# Substitutions in a minibinder against ferredoxin 4

Target, ferredoxin 4 from Parabasalia: MLCSVSNYRFFKLTVVTKAGEKVPINFNDGQTLFDAVSGTKAEGLQGKCGGSQVCGECHCKIPQNLYVVPDDDEKELLASGQDVTPTSRLACNLALNSKFDGATIEMTH

Starting minibinder, 93 residues: SRELLRLFRRLPKSKKYRANAVILLFRLARRRAYSRRRVMRLVRRVARVWRRRGYSRYADALVEGAEYALRHYSSRRRIAIELLEYMIRKLAQ

Backbone model:
Amino acid sequence: MLCSVSNYRFFKLTVVTKAGEKVPINFNDGQTLFDAVSGTKAEGLQGKCGGSQVCGECHCKIPQNLYVVPDDDEKELLASGQDVTPTSRLACNLALNSKFDGATIEMTH
Amino acid sequence: SRELLRLFRRLPKSKKYRANAVILLFRLARRRAYSRRRVMRLVRRVARVWRRRGYSRYADALVEGAEYALRHYSSRRRIAIELLEYMIRKLAQ
């Protein structure tokens, strides 16, 4: 069964870069978007702090129907960011689930 | 500062991100003029994030190192350098 596990992908979404490139992302339930983009053309979403929530560079925009109000720490960091929208989130604190299957997420930088 | 840069350069890429977090933590604190108490609150927030990602040993070290540096130094720049050096050495172990 190792071959089955190594090829197993539950869900897919698309990350759109600032340049407009559509990057397919495979992810598992409970994975953060930050981790899901590792090794992909959307890896620039990870920023410089390794997901430590001190840089705000993992800023993305998600579909309204998937938006959940972030915790107070994320809100504070987003509030001082640039180009923040009502659906802005930080990828390092965005846990993915099956509702994100087929979703399109936009990078802001 | 040449010694610190050399130690940093030897780190694997994944560990460099954690060292960068220390640098960026103090940049954020300076930009917002955080008090020492607010800096420590930010440090504890970063440590919680690291624990969630499975880096509990380094999260503990970060808190302990920050408490030590804040207790023993008055200069914000010196505190940042001392904590960064401590963390880079811990990451290199």

The site on the target combined a loop, running through K48, C49, G50, S52, Q53 and V54, with two helical patches: F34 and D35 on one side, and D73, E76 and L77 on the other. The binder met it mainly with helices 2 and 3. All structures and outcomes here were computed from models of the interface, not measured. Each variant was compared with its parent, the best design up to that point, and all substitutions were in the binder.

## L24F

L24, in helix 2, lay against the target's K48 and C49. Phenylalanine produced a large predicted gain, and this variant became the parent. The ring kept the K48 contact and traded C49 for V54 and C55, while binder N20 gained a hydrogen bond to the K48 backbone. The larger side chain probably fitted the loop more fully.

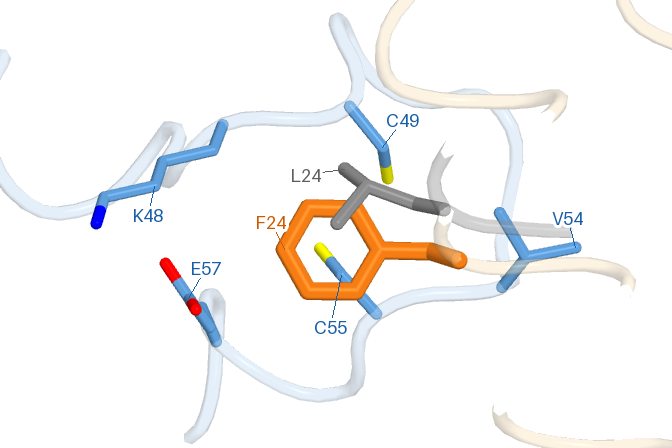
L24F beside target K48, C49, V54, C55 and E57, with the old side chain gray, the new one orange and target residues blue. Throughout, dashed lines are the polar contacts of just the one model drawn; the discussion ignores those that don't recur across predictions.

## R41Y

R41, in helix 3, had no lasting contact with the target. With tyrosine, predicted binding was essentially unchanged, and the parent stayed. Y41 touched the target's D73 and hydrogen-bonded to it, so an added contact did not guarantee a benefit.

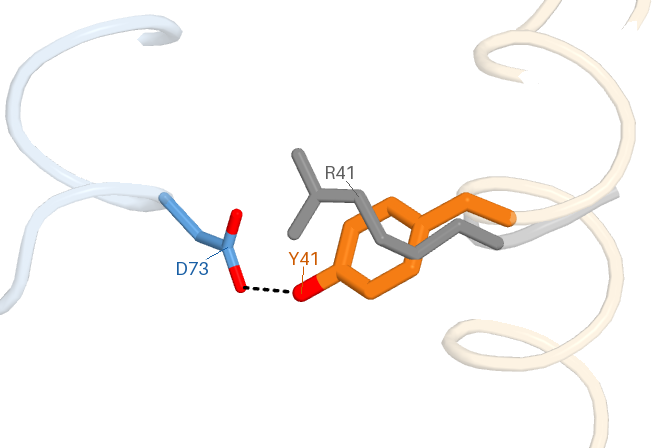
R41Y with target D73.

## F24M

The parent's F24 rested on target K48, V54 and C55. Methionine gave a predicted loss and was dropped. It reached the same residues, but the bond from binder N20 to K48 disappeared. A flexible chain may have steadied the loop less well than a ring, with no new polar interaction to compensate.

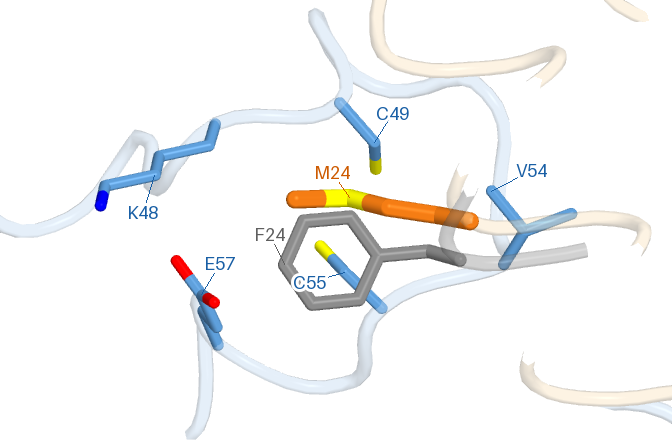
F24M among target K48, C49, V54, C55 and E57.

## L42V

L42, in helix 3, only grazed the target's V54. The predicted effect of valine was negative, so leucine remained. V42 also grazed V54, while binder R53 lost its contact with target F34. The shorter, branched residue may have shifted the helix, but the local contacts offered no explanation.

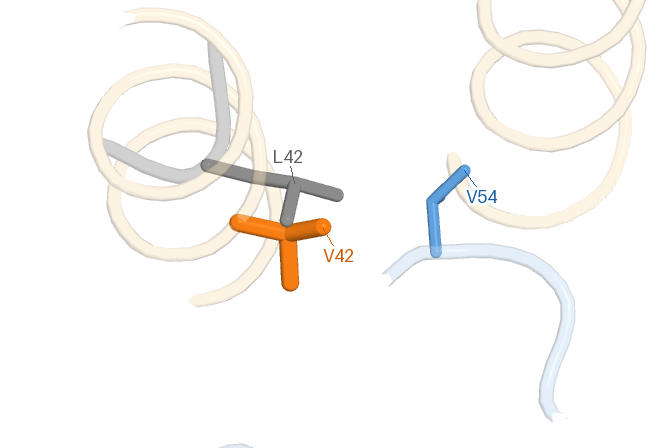
L42V near target V54.

## F24E

Glutamate replaced the ring that contacted target K48, V54 and C55. Predicted binding was about the same, and F24 was retained. E24 kept those contacts and formed a salt bridge with K48, although the N20 hydrogen bond was lost. Charge pairing plausibly made up the difference, suggesting that a ring was not essential here.

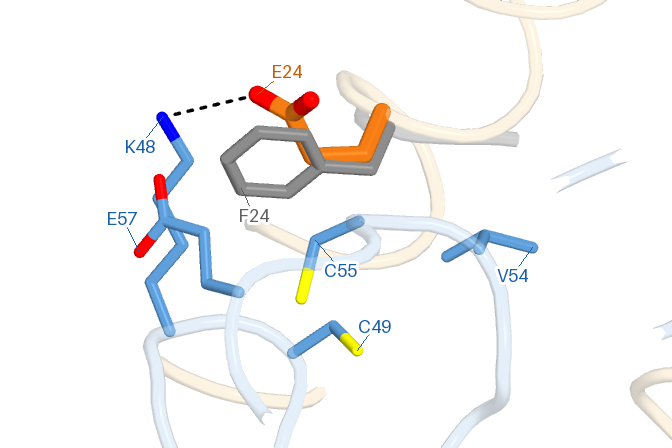
F24E with target K48, C49, V54, C55 and E57.

## A21L/F24A/R32S/V46I

In helix 2, A21 brushed the target's C49, S52 and V54, F24 lay on the same loop, and R32 formed a salt bridge with target E76. V46, in helix 3, lightly touched S52 and V54. The combination brought a large predicted loss and was discarded. No reliable complex was modelled, so lost contacts could not be distinguished from crowding at positions 21 and 46.

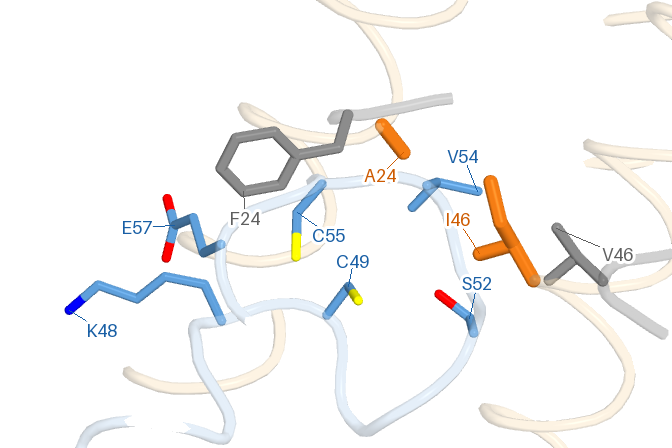
F24A and V46I with target K48, C49, S52, V54, C55 and E57.

## A21V

Binder A21, at the edge of target C49, S52 and V54, was next changed alone. Valine was expected to hurt severely and was not kept. The binder's placement became uncertain. There may have been room for little more than a methyl group, which would also fit the result with A21L.

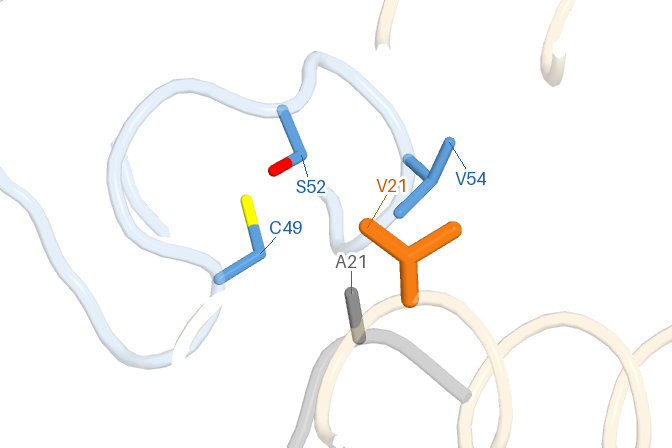
A21V beside target C49, S52 and V54.

## R53V

R53, in helix 3, leaned on the target's F34, paired with D35 and hydrogen-bonded to the G50 backbone. Predicted binding was reduced with valine, and arginine stayed. V53 made no steady contact, apparently lacking both the reach and the charge. A new salt bridge from binder R38 to target D73 did not offset this.

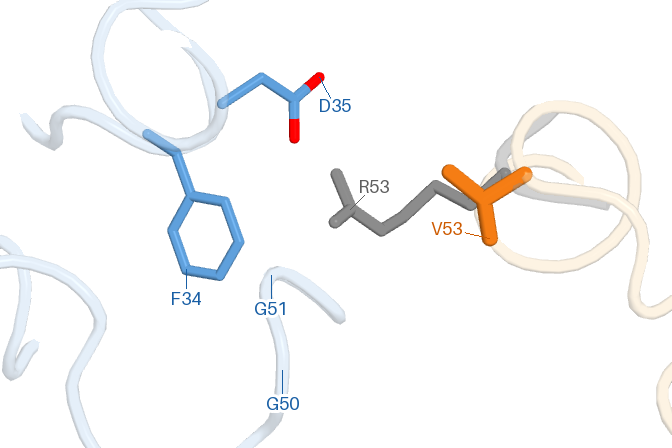
R53V with target F34, D35, G50 and G51.

## F24Y/R41Y/L42K/V49L

F24 contacted target K48, V54 and C55. In helix 3, R41 was unengaged, L42 skimmed V54, and V49 touched Q53. Together these substitutions gave a predicted gain, and all four entered the new parent.

Y24 kept the ring contacts and added a hydrogen bond to target E57. Y41 bonded to D73, K42 formed salt bridges with D73 and E76, and L49 covered S52 as well as Q53. Elsewhere, binder L25 reached V54, and binder R45 gained a salt bridge to D71 while losing its bond to the Q53 backbone. Lysine suited the acidic patch chemically, but no single substitution could be credited, and R41Y alone had been neutral.

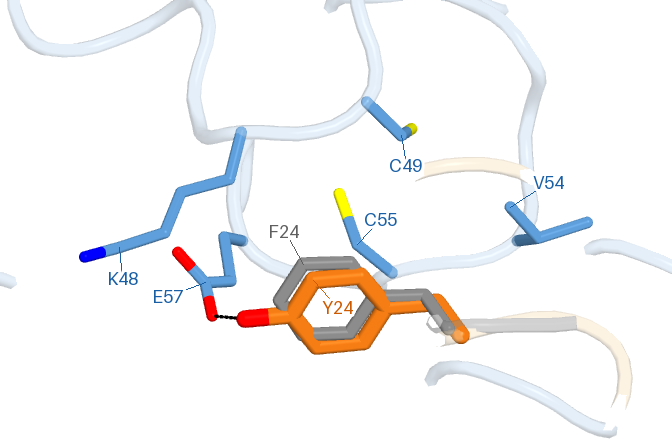
F24Y with target K48, C49, V54, C55 and E57.

## Y17L/L28I/R38V/K42E

In helix 2, Y17 lay along target K48, C49 and G50, and L28 met L77. In helix 3, R38 and K42 each paired with D73 and E76. The predicted effect was strongly negative, leaving the parent in place. No dependable pose emerged. Removing two positive charges and adding a negative one opposite the acidic patch was a plausible cause, though not an isolated one.

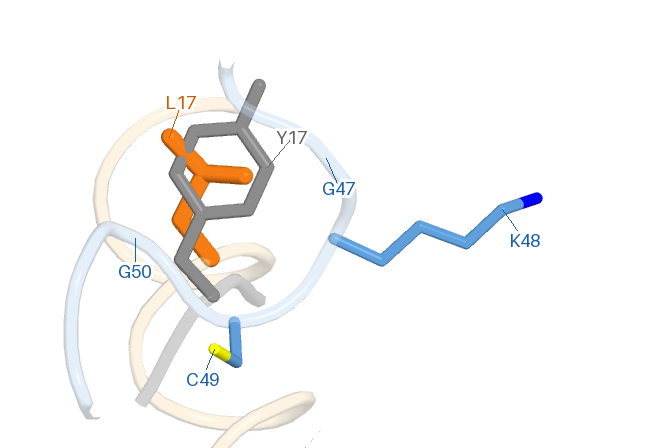
Y17L, laid onto the parent's pose, with target G47, K48, C49 and G50.

## Y34F/R45I/L49G/R53Y

The binder's loop residue Y34 hydrogen-bonded to target E76. R45 engaged Q53, D71 and D73, L49 covered S52 and Q53, and R53 met F34 and D35. This variant showed a large predicted loss and was set aside. Its pose was unreliable, but it had given up a hydroxyl and two charges that served acidic partners, and glycine may have loosened helix 3.

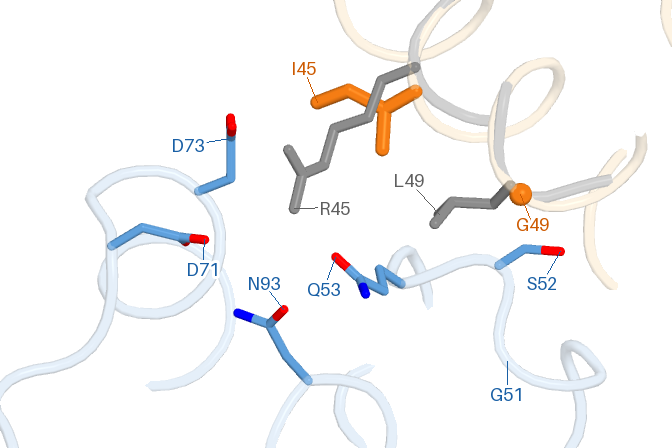
R45I and L49G, laid onto the parent's pose, with target G51, S52, Q53, D71, D73 and N93.

## N20E

N20, in helix 2, hydrogen-bonded to the backbone of target K48. With glutamate, predicted binding was sharply reduced, so asparagine remained. E20 made only glancing contact with K48. A carboxylate cannot donate a hydrogen bond as an amide can, but F24E had lost this bond without a net penalty, so the added charge or length probably mattered too.

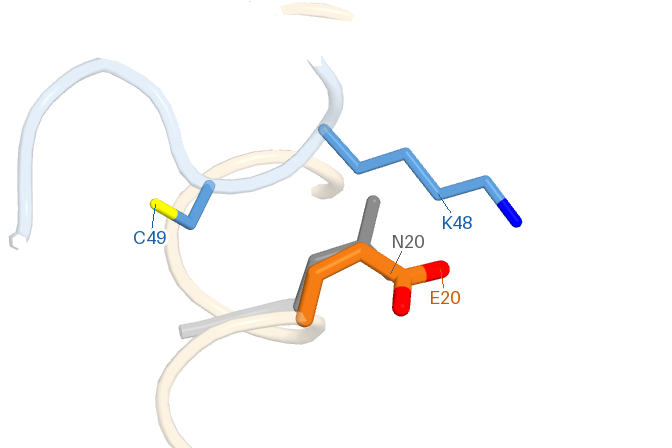
N20E beside target K48 and C49.

## R18V/L28H/K42S/R53K

R18, in helix 2, bonded to the target's G50 backbone, and L28 touched L77. K42 paired with D73 and E76, and R53 contacted F34 and D35. A large predicted loss followed, and none of the four was kept.

V18 and S42 lost steady contact, H28 still met L77, and K53 held D35 but not F34. Binder Y34 also let go of E76, and R45 exchanged its D71 salt bridge for a bond to the Q53 backbone. A weaker hold on the acidic patch probably contributed.

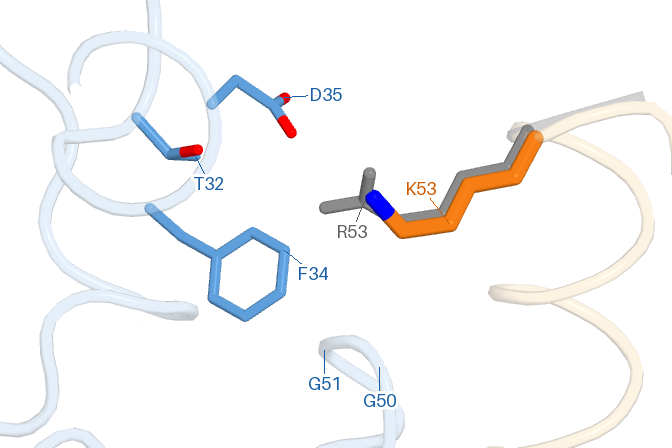
R53K with target T32, F34, D35, G50 and G51.

## R18T

This substitution changed only R18, the binder residue bonded to the target's G50 backbone. The predicted effect was neutral, and the parent stood. T18 had no stable contact, and Y24 lost its hydrogen bond to target E57. Both bonds therefore appeared dispensable.

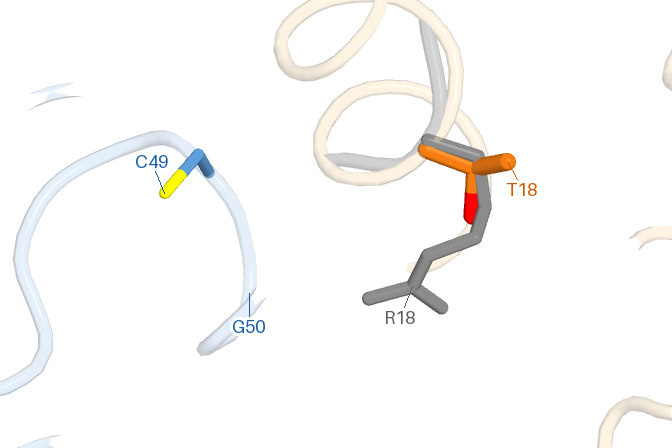
R18T near target C49 and G50.

## L25I/L28F/Y41W/K42S

L25 and L28, in helix 2, touched target V54 and L77 respectively. Y41 bonded to D73, and K42 paired with D73 and E76. The set was expected to hurt greatly and was not adopted. The complex could not be modelled with confidence, so bulkier rings, altered branching and the missing charge all remained possible causes.

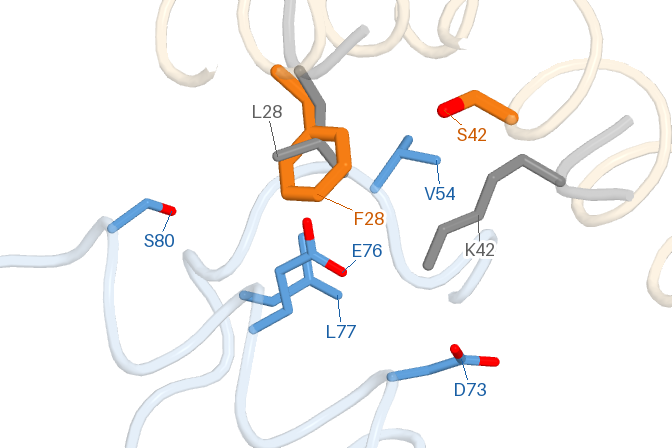
L28F and K42S with target V54, D73, E76, L77 and S80.

## A19V

A19, in helix 2, had no persistent contact with the target. Predicted binding was improved with valine, and this variant became the parent. V19 made no steady contact either, so the interface contacts did not explain the gain. An effect on the binder's own packing was one possibility.

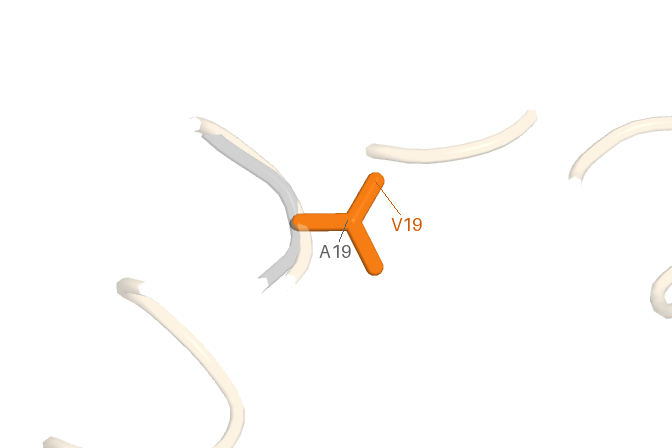
A19V, with no target residue close enough to be drawn.

## I23R/Y24L/A33G/L49V

I23, in helix 2, and A33, in a loop, had no regular target partners. Y24 rested on target K48, V54 and C55, and L49 on S52 and Q53. The result was a large predicted loss, and the parent was retained. No trustworthy pose was obtained. Positions 24 and 49 had reverted to their smaller starting residues, but the other two substitutions could also have disturbed the fold.

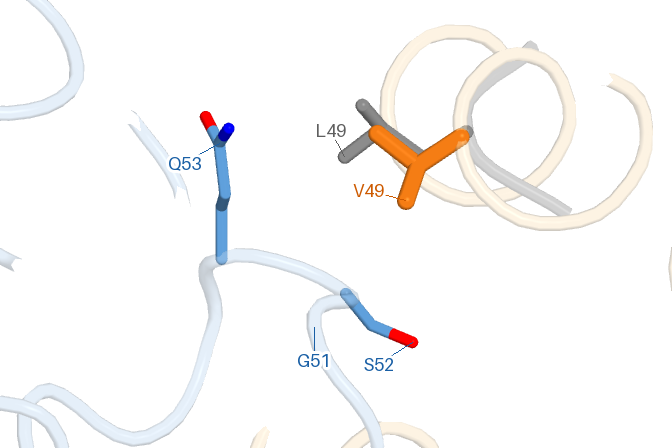
L49V, laid onto the parent's pose, with target G51, S52 and Q53.

## The resulting design

The best design carried A19V/L24Y/R41Y/L42K/V49L. It showed a large predicted gain over the start, with a confidently modelled interface.

Final sequence: SRELLRLFRRLPKSKKYRVNAVIYLFRLARRRAYSRRRVMYKVRRVARLWRRRGYSRYADALVEGAEYALRHYSSRRRIAIELLEYMIRKLAQ

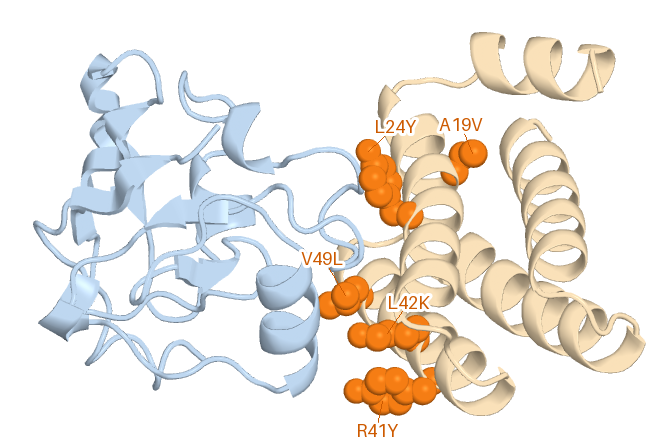
The final complex, with the target pale blue, the binder pale orange and side chains that differ from the start as orange spheres.

## What the target wants

Against the target's K48–C55 loop, the predictions favored a ring at binder position 24 that reached K48, V54 and C55. Glutamate paired with K48 did about as well as phenylalanine, whereas leucine and methionine did less well. Nearby, they favored a small alanine at 21 and asparagine at 20. Binder Y17, L25, V46, L49 and W50 completed this face, though none was tested alone.

Opposite the target's acidic D71, D73 and E76, the favored design placed positive side chains at 32, 38, 42 and 45 and tyrosines at 34 and 41, with L28 against L77. Support for this arrangement came mostly from combined substitutions. At 53, the predictions favored arginine, which reached both target F34 and D35. Valine at 19 helped without a direct contact, while position 18 tolerated threonine.

The predictions argued against extra bulk at 21, glutamate at 20, valine at 42 or 53, and combinations that stripped positive charge from the face meeting the acidic patch.